# Tuning a nanobody against a DUF1488 protein

The starting design is a 116-residue nanobody lying across a loop and the adjoining helix of its target, a DUF1488 family protein from Noviherbaspirillum. All structures and binding effects here come from computation rather than measurement.

Target sequence: MDNSTPTRRTPDGVIFSINIDAQERECLISREALNTLSQLKNIDSSDADSLELFKAFETFIRPVAHSLLGGRVLQTPLQLTPQNMNDAYRSR

Starting nanobody: QVQLQESGGGLVQPGGSLRLSCAASGDNSNPPFSGWYRQSPGKQRELVATIGERYQITHVYSVKGRFTISRENAKNAWYLQMNSLKPEDTGVYYCHAIQNKTLYSWGQGTQVTVSS

Predicted complex (target, then binder):
């Protein structure tokens, strides 16, 4: 990686990075997963785009990504789905 | 580093109003993303309202129409105007800011108690 990987909006959702064991790993949270979090958390997000939603939920999303990425090396970026958000929210 | 200081909390009767203020200082003033979160006894910290770089707002539905978030870049501050307060709004309110992917800041919290 030639520069730090910025958190960015894509057609499929938001790409962001987490650090695991001093290695930076990419994650993609889908637009549908962000919308699921808004519904679960009862948030009015009609004024915000996916990147703003990611920032608003970042403290929830990053721990979920850390939990899911531990030991997994088969897929890059790690896909965070509506089901992942549902499961994490219900088990909280 | 960015340091955040909340003020404006306190005890108020149901139906009353409070205005919370968050002042930011340090290396990266005027954070592009900032907001207010709260934690009630026995519950997890929840989003109350956020304001983005282009003034995009999110808020929990339970405060819609009662709470208004705003930002004043000239003072490096953001505010939460809380009207029509209810007992369920009681909690510790934290201001929050994101300067970049590695610099996240939280205030120490200010108590808001809505009680007769």
């Amino acid at each position: 990686m030639d520069n730090s990987t910025p958190t960015r909006r894509t057609p499929d959702g938001v790409i962001f990075s987490i650090n695991i064991d001093a290695q930076e790993r990419e994650c993609l949270i889908s637009r549908e997963a962000l919308n699921t979090l808004s519904q679960l958390k009862n948030i009015d997000s009609s004024d915000a785009d996916s990147l703003e939603l990611f920032k608003a939920f970042e403290t929830f999303i990053r721990p979920v990504a850390h939990s899911l990425l531990g030991g997994r090396v088969l897929q890059t970026p790690l896909q965070l789905t509506p089901q992942n958000m549902n499961d994490a929210y219900r088990s909280r | 580093q960015v340091q955040l200081q909340e003020s404006g909390g306190g005890l108020v009767q149901p139906g009353g109003s409070l205005r919370l203020s968050c002042a930011a200082s340090g290396d990266n003033s005027n954070p592009p993303f900032s907001g207010w979160y709260r934690q009630s006894p026995g519950k997890q910290r929840e989003l109350v309202a956020t304001i983005g770089e282009r003034y995009q707002i999110t808020h929990v539905y339970s405060v819609k129409g009662r709470f208004t978030i705003s930002r004043e870049n000239a003072k490096n501050a953001w505010y939460l105007q809380m009207n029509s307060l209810k007992p369920e709004d009681t909690g510790v309110y934290y201001c929050h800011a994101i300067q970049n992917k590695t610099l996240y800041s939280w205030g120490q919290g200010t108590q808001v108690t809505v009680s007769s």

Numbering runs sequentially along each chain, not by an antibody scheme. The binder's CDR2 and nearby framework follow the target loop from Asn42 to Asp47. On the target helix, binder Phe33 rests against Lys55 and Ala56, while binder Tyr104 hydrogen-bonds to Glu58 and Arg62. Each step modifies the incumbent, the best design so far.

## 1. Position 56

Would p.Gln56Arg make this nanobody a worse or a better binder? Better, by prediction, and it becomes the incumbent.

In CDR2, Gln56 lies against target Asp47 and Glu52. Arginine keeps that packing and adds a salt bridge to target Asp49. A long, positive side chain is a natural match for this acidic patch, which probably explains the gain.

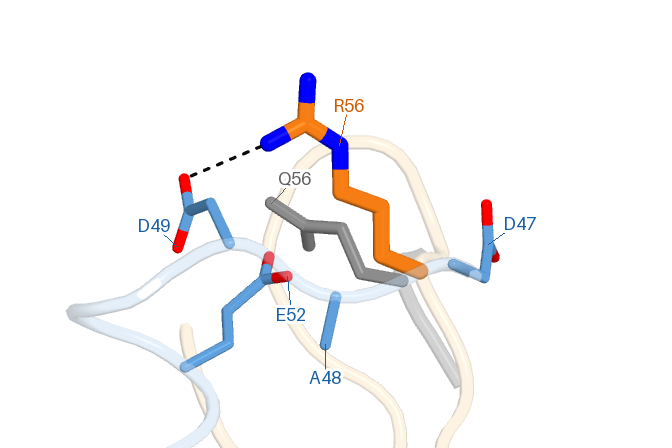
The p.Gln56Arg substitution near target Asp47, Asp49 and Glu52, with the old side chain gray, the new one orange and target residues blue. Throughout, dashed lines are the polar contacts of just the one model drawn; only those that persist from model to model count as bonds in the text.

## 2. CDR1 and CDR2

Suppose we swap in p.Phe33Gln + p.Glu53Asp + p.Tyr55Ala + p.Ile57Leu. Is that an upgrade? No, it is a large predicted downgrade, and the incumbent stays.

The variant has no reliable pose. In the incumbent, Phe33 covers target Lys55 and Ala56, Tyr55 grazes target Asp47, and the backbones of Glu53 and Ile57 bond to target Glu52 and Asp47, respectively. Losing the Phe33 ring may hurt, but its effect is not isolated.

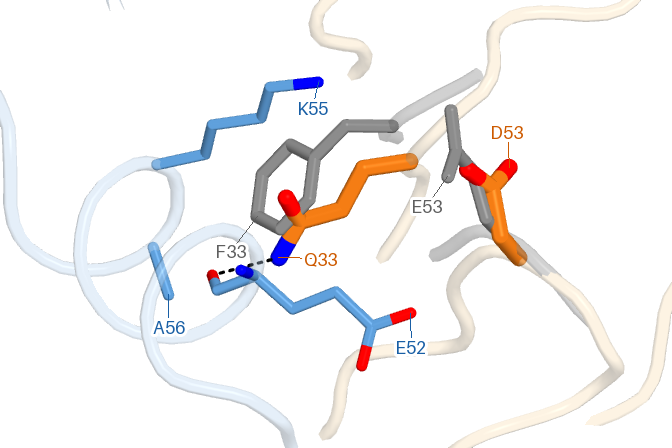
The p.Phe33Gln and p.Glu53Asp substitutions near target Glu52, Lys55 and Ala56.

## 3. Position 33

How does p.Phe33Ile change engagement with the target? It sharply weakens modelled engagement and is dropped.

No convincing pose emerges. Isoleucine is still hydrophobic, but shorter and branched, so in this background it may not replace the ring's coverage of target Lys55 and Ala56.

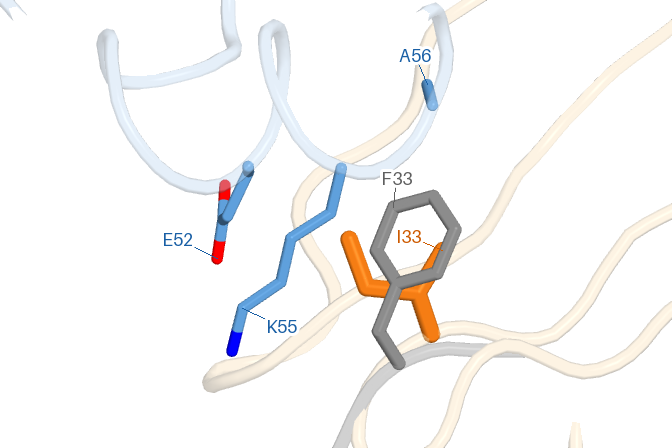
The p.Phe33Ile substitution beside target Glu52, Lys55 and Ala56.

## 4. CDR2 and CDR3

Does p.Thr58Ala + p.Ile98Thr + p.Lys101Ser + p.Tyr104Arg outperform the incumbent? No, it is predicted to underperform and is set aside.

Arg104 forms a salt bridge with target Glu58 but gives up tyrosine's packing there and its hydrogen bond to target Arg62. Ala58 loses threonine's packing on target Ser45, Thr98 still meets target Lys55, and position 101 stays marginal. Binder Glu53 also gains a salt bridge to target Arg9, yet the new charge pairs apparently do not repay the losses.

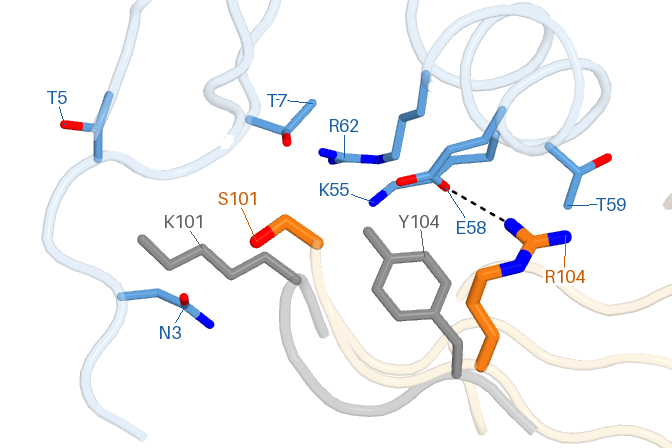
The p.Lys101Ser and p.Tyr104Arg substitutions near target Lys55, Glu58, Thr59 and Arg62.

## 5. Positions 52 and 102

How does p.Gly52Ser + p.Thr102Ser affect the favorability of binding? The computed favorability goes up, and both substitutions carry forward.

Gly52 hardly reaches target Glu52, whereas serine packs against it and offers a hydrogen bond. In CDR3, Ser102 bonds to target Arg62, where threonine had no stable contact. Binder Phe33 also settles onto target Glu52. Either small hydroxyl side chain could be responsible.

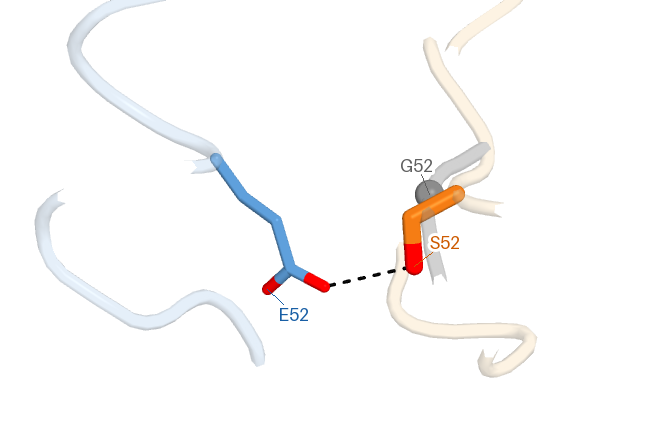
The p.Gly52Ser substitution next to target Glu52.

## 6. Positions 57, 58, 98 and 104

Would p.Ile57Pro + p.Thr58Val + p.Ile98Val + p.Tyr104Arg help or harm binding? It does great predicted harm, so the incumbent stands.

The complex cannot be placed with confidence. Ile57's backbone bonds to target Asp47, and proline, which lacks an amide hydrogen, may disrupt that. The other substitutions alter residues resting on target Ser45, Lys55 and Thr59, so the cause remains open.

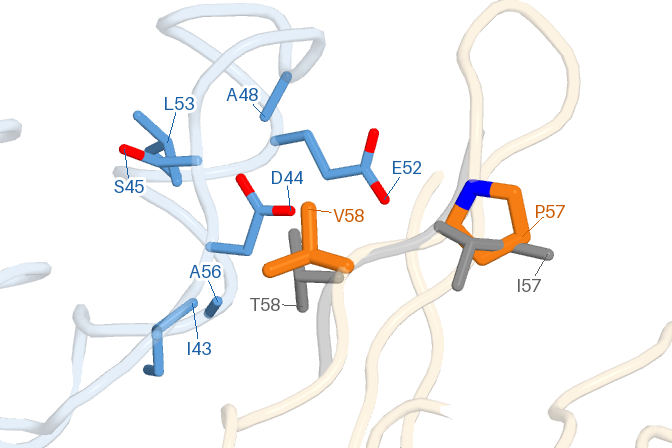
The p.Thr58Val and p.Ile57Pro substitutions near target Ser45, Ala48 and Glu52.

## 7. Positions 52, 55, 57 and 102

Is p.Ser52Asn + p.Tyr55Lys + p.Ile57Thr + p.Ser102Arg an upgrade? No, it is a steep modelled downgrade and is discarded.

Asn52 preserves the bond to target Glu52. However, Thr57 loses the backbone bond to target Asp47, and Lys55 makes no lasting contact. Arg102 gives up the bond to target Arg62, perhaps through charge repulsion, and only brushes the target's N-terminus. Packing by binder Phe33, Thr58 and His59 thins too.

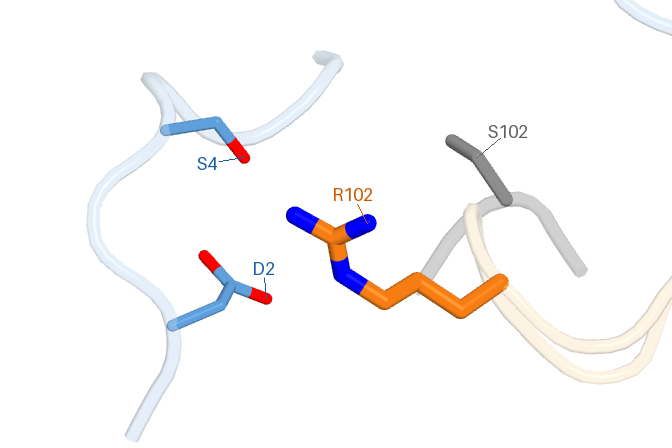
The p.Ser102Arg substitution near target Asp2 and Ser4, with the old binder laid onto the new pose.

## 8. Position 103

What does p.Leu103Ala do to engagement? It leaves predicted engagement about the same, and leucine stays.

Neither side chain at this CDR3 position holds a contact with the target, so trimming it plausibly costs little.

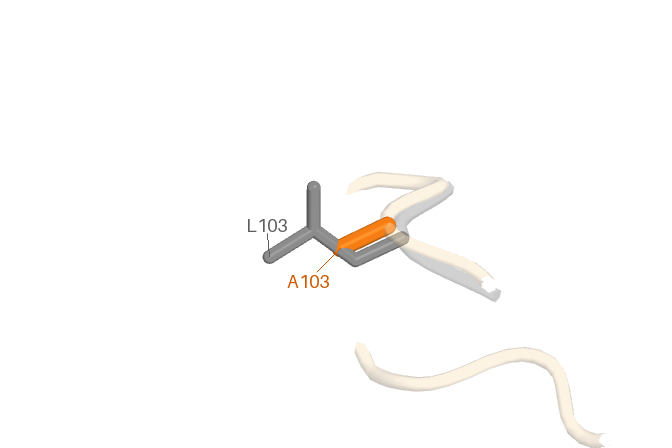
The p.Leu103Ala substitution, with no target residue close enough to draw.

## 9. Positions 56 and 58

Does p.Arg56Tyr + p.Thr58Tyr beat the incumbent? No, it falls far behind in predicted binding and is not kept.

There is no dependable pose. Tyr56 removes the positive charge beside target Asp47 and Glu52, while Tyr58 puts a rigid ring where threonine meets target Ser45. Lost charge, crowding or both could be at work.

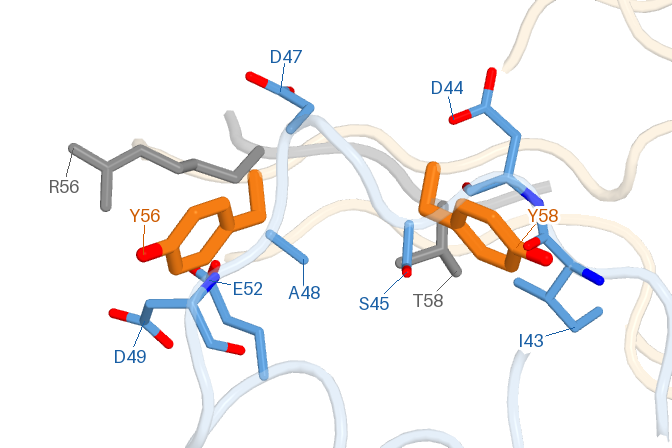
The p.Arg56Tyr and p.Thr58Tyr substitutions near target Ser45, Asp47 and Glu52, with the variant laid onto the earlier design's pose.

## 10. CDR1 and position 58

How does binding favorability respond to p.Asn28Val + p.Ser29Arg + p.Phe33Ile + p.Thr58Met? It rises in the prediction, giving a new incumbent.

Where threonine packs only on target Ser45, flexible Met58 also reaches Ala48, Leu53 and Ala56, a hydrophobic patch between loop and helix. Binder Arg56 gains a salt bridge to target Glu52, and Ser102 bonds to target Glu58, though Tyr37 loses its bond to the target Ala56 backbone. Positions 28 and 29 remain off the interface.

Ile33, so costly alone in step 3, now packs on target Glu52 and Lys55 but leaves Ala56. Methionine may compensate by covering that residue, although the background has also changed since then.

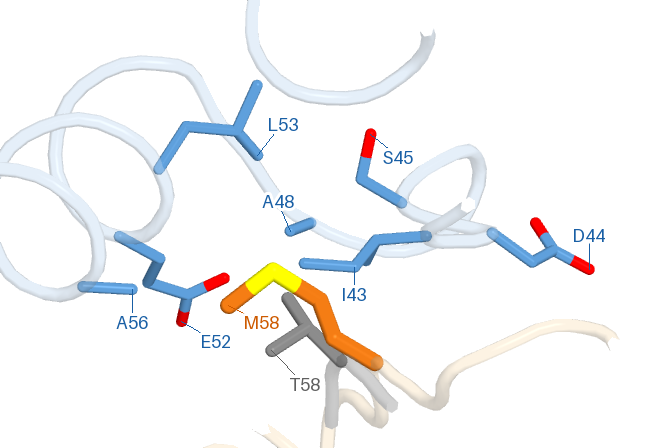
The p.Thr58Met substitution among target Ser45, Ala48, Leu53 and Ala56.

## 11. Position 59

Would p.His59Pro make binding worse or better? Much worse, as modelled, so histidine stays.

His59 pairs backbone to backbone with target Asp44, and the variant yields no trustworthy pose. Proline restricts the chain and cannot donate a backbone hydrogen bond, which likely spoils this pairing.

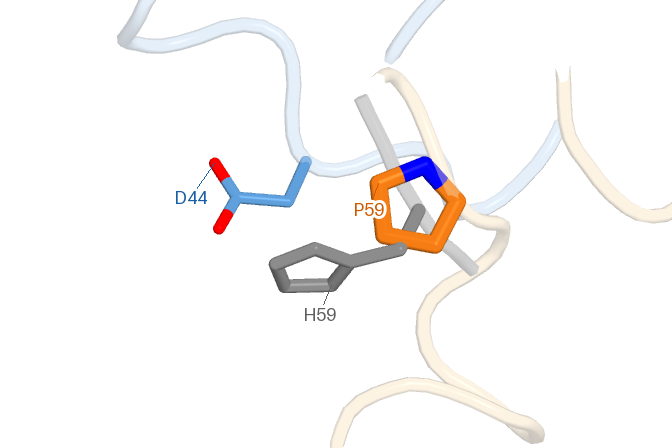
The p.His59Pro substitution beside target Asp44.

## 12. Positions 52, 54, 56 and 104

Suppose we try p.Ser52Phe + p.Arg54Ser + p.Arg56Phe + p.Tyr104Arg. Is that an upgrade? No, it is a major predicted downgrade and goes no further.

No clear pose results. Phenylalanines can supply neither Ser52's hydrogen bond to target Glu52 nor Arg56's salt bridges to target Asp49 and Glu52. The peripheral Arg54 and the Tyr104 ring on the target helix go too, so blame cannot be assigned.

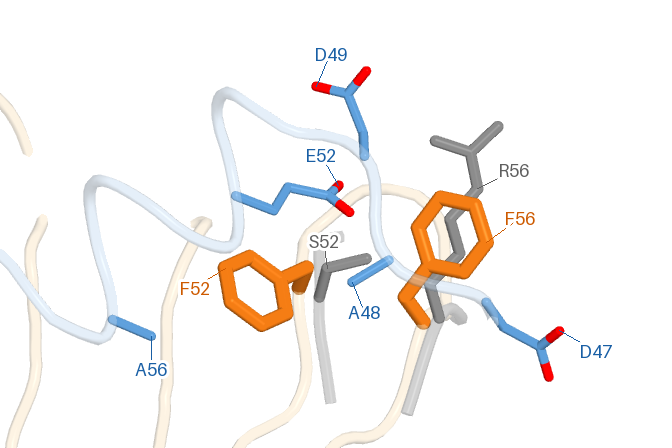
The p.Arg56Phe and p.Ser52Phe substitutions near target Asp47, Asp49 and Glu52.

## 13. Position 103 again

How does p.Leu103Ala change engagement in the current incumbent? Computed engagement is essentially unchanged, and leucine is retained.

As in step 8, neither residue has a steady target partner.

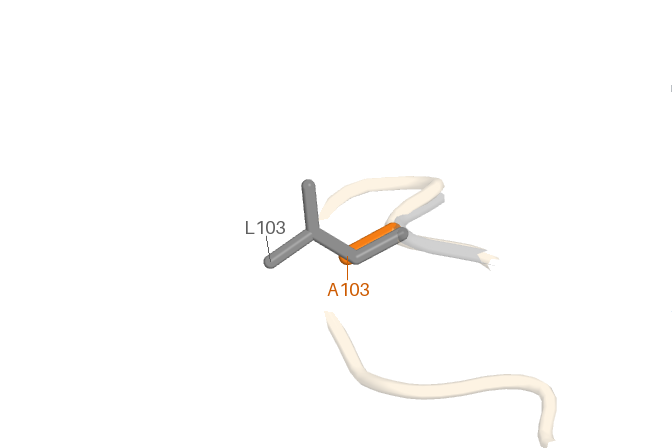
The p.Leu103Ala substitution, with no target residue within drawing range.

## 14. Positions 56, 57, 98 and 104

Does p.Arg56Lys + p.Ile57Asn + p.Ile98Pro + p.Tyr104Ala outperform the incumbent? No, it is predicted to underperform badly and is dropped.

The pose becomes uncertain. Lysine keeps the charge at 56 but lacks arginine's broad bonding group. Meanwhile, Asn57 alters the residue bonded to target Asp47, Pro98 replaces one lying on target Lys55, and Ala104 removes the ring against target Glu58 and Thr59. Lysine alone is therefore untested.

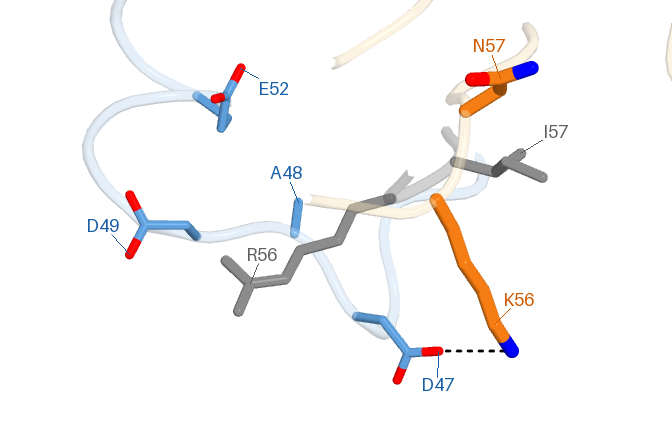
The p.Arg56Lys and p.Ile57Asn substitutions near target Asp47, Asp49 and Glu52.

## 15. Position 52

How does p.Ser52His affect binding favorability? The modelled favorability plunges, and serine stays.

Serine fits against target Glu52 and bonds to it, while histidine gives no credible pose. Histidine can also hydrogen-bond, so the trouble may be fitting its rigid ring here.

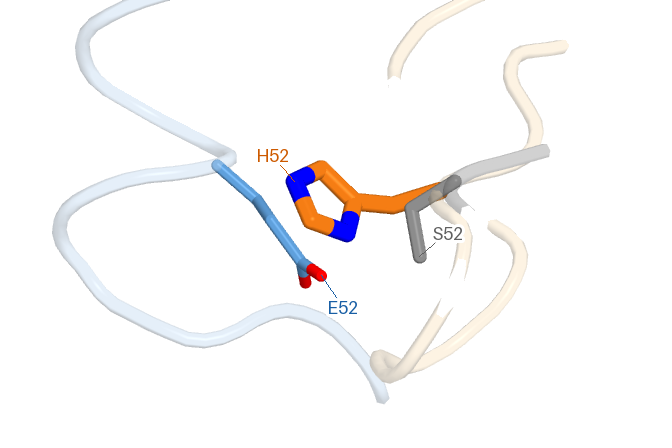
The p.Ser52His substitution by target Glu52, with the variant laid onto the earlier design's pose.

## 16. Positions 33, 52, 56 and 100

Would p.Ile33Val + p.Ser52Leu + p.Arg56Ile + p.Asn100Ala improve or impair binding? It severely impairs predicted binding, and the incumbent holds.

No reliable arrangement appears. Leu52 and Ile56 offer only hydrocarbon to the target's acidic patch, a likely mismatch. Val33 and Ala100 also shorten side chains near target Lys55.

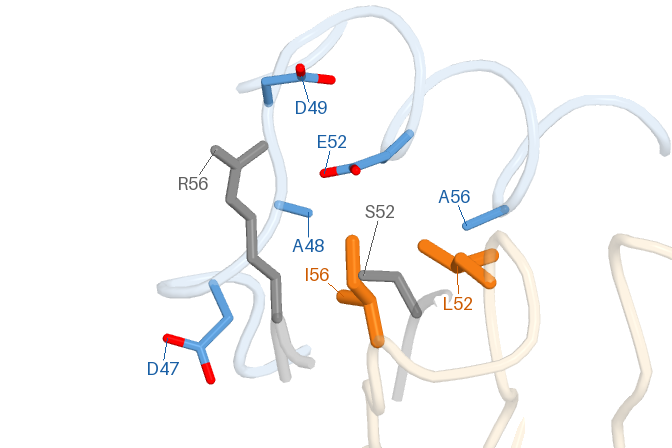
The p.Arg56Ile and p.Ser52Leu substitutions near target Asp47, Asp49 and Glu52.

## 17. CDR2 and position 104

Is p.Ser52Thr + p.Arg54Ala + p.Arg56Asn + p.Tyr104Arg an upgrade? No, it is a large computed downgrade and is rejected.

Again the pose is unresolved. Thr52 keeps a hydroxyl, but Ala54 and Asn56 remove positive charge near target Glu52, and Arg104 replaces the ring on the target helix. Polarity without charge may be insufficient at 56, though this combination cannot establish that.

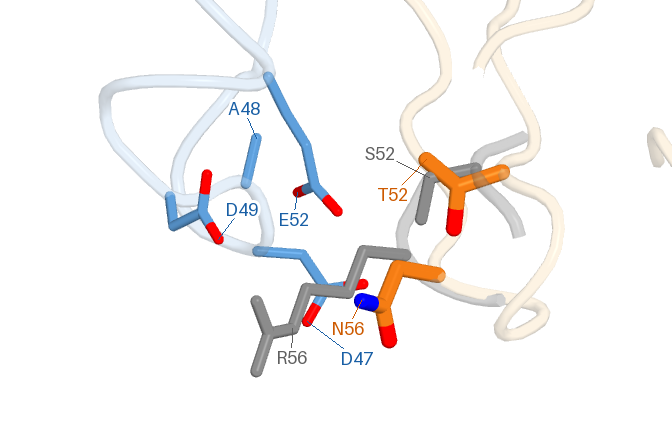
The p.Arg56Asn and p.Ser52Thr substitutions near target Asp47, Asp49 and Glu52.

## 18. Positions 52 and 55

How does p.Ser52Arg + p.Tyr55Leu change engagement? It greatly weakens predicted engagement and is not adopted.

Arg52 forms a salt bridge with target Glu52, and Leu55 skims target Asp47 as tyrosine does. Binder Ile57, Met58 and His59 gain packing, but Ile33 leaves target Lys55, and Arg56 stops packing on target Asp47 and Ala48. The larger residue may displace its neighbors, though the contacts do not fully explain so large a drop.

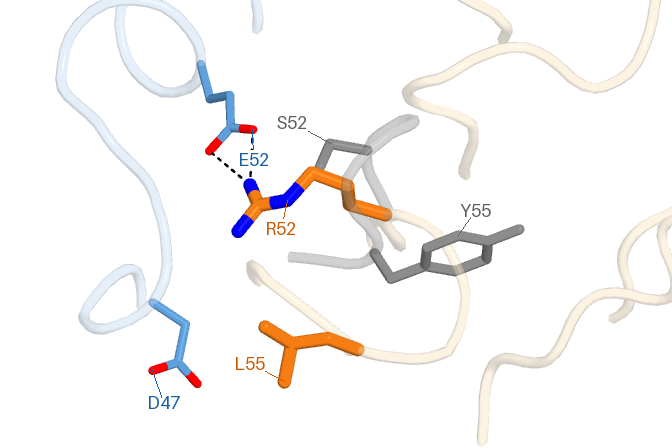
The p.Ser52Arg and p.Tyr55Leu substitutions near target Asp47 and Glu52.

## What this target wants

The best design comes from step 10 and carries p.Asn28Val + p.Ser29Arg + p.Phe33Ile + p.Gly52Ser + p.Gln56Arg + p.Thr58Met + p.Thr102Ser. Its predicted binding is far better than the starting design's, with moderate confidence in the interface.

Final nanobody: QVQLQESGGGLVQPGGSLRLSCAASGDVRNPPISGWYRQSPGKQRELVATISERYRIMHVYSVKGRFTISRENAKNAWYLQMNSLKPEDTGVYYCHAIQNKSLYSWGQGTQVTVSS

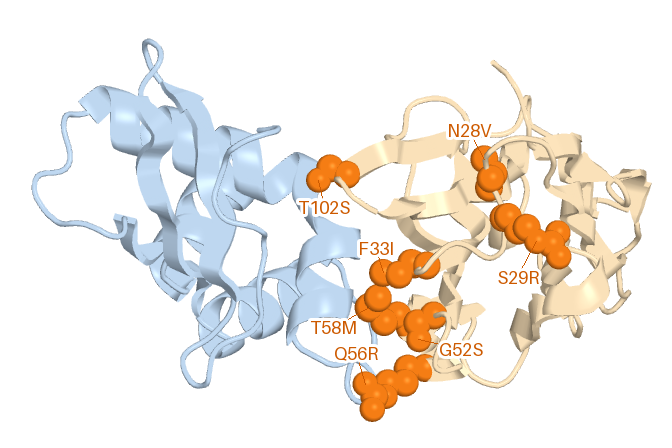
The final complex, with the target pale blue, the binder pale orange and side chains that differ from the start as orange spheres.

At the target's acidic patch of Asp47, Asp49 and Glu52, the predictions favor arginine at binder position 56, the only gain isolated by a single substitution, with a small serine at 52. They also favor flexible, hydrophobic Met58 against target Ala48, Leu53 and Ala56, although it arrives with other changes.

Along the target loop, the favored design keeps backbone bonds from binder Ile57, His59 and Tyr61, plus a salt bridge between binder Lys64 and target Asp44. On the helix, it keeps hydrophobic residues at 33 and 98 against target Lys55, with Ser102 and Tyr104 bonding to target Glu58. Position 103 appears to matter little.

The predictions argue against proline at 59, bulky residues at 52 and shrinking Phe33 in isolation. Every combination replacing Arg56 or Tyr104 also fares worse, and a new salt bridge is no guarantee of a gain when surrounding packing is lost.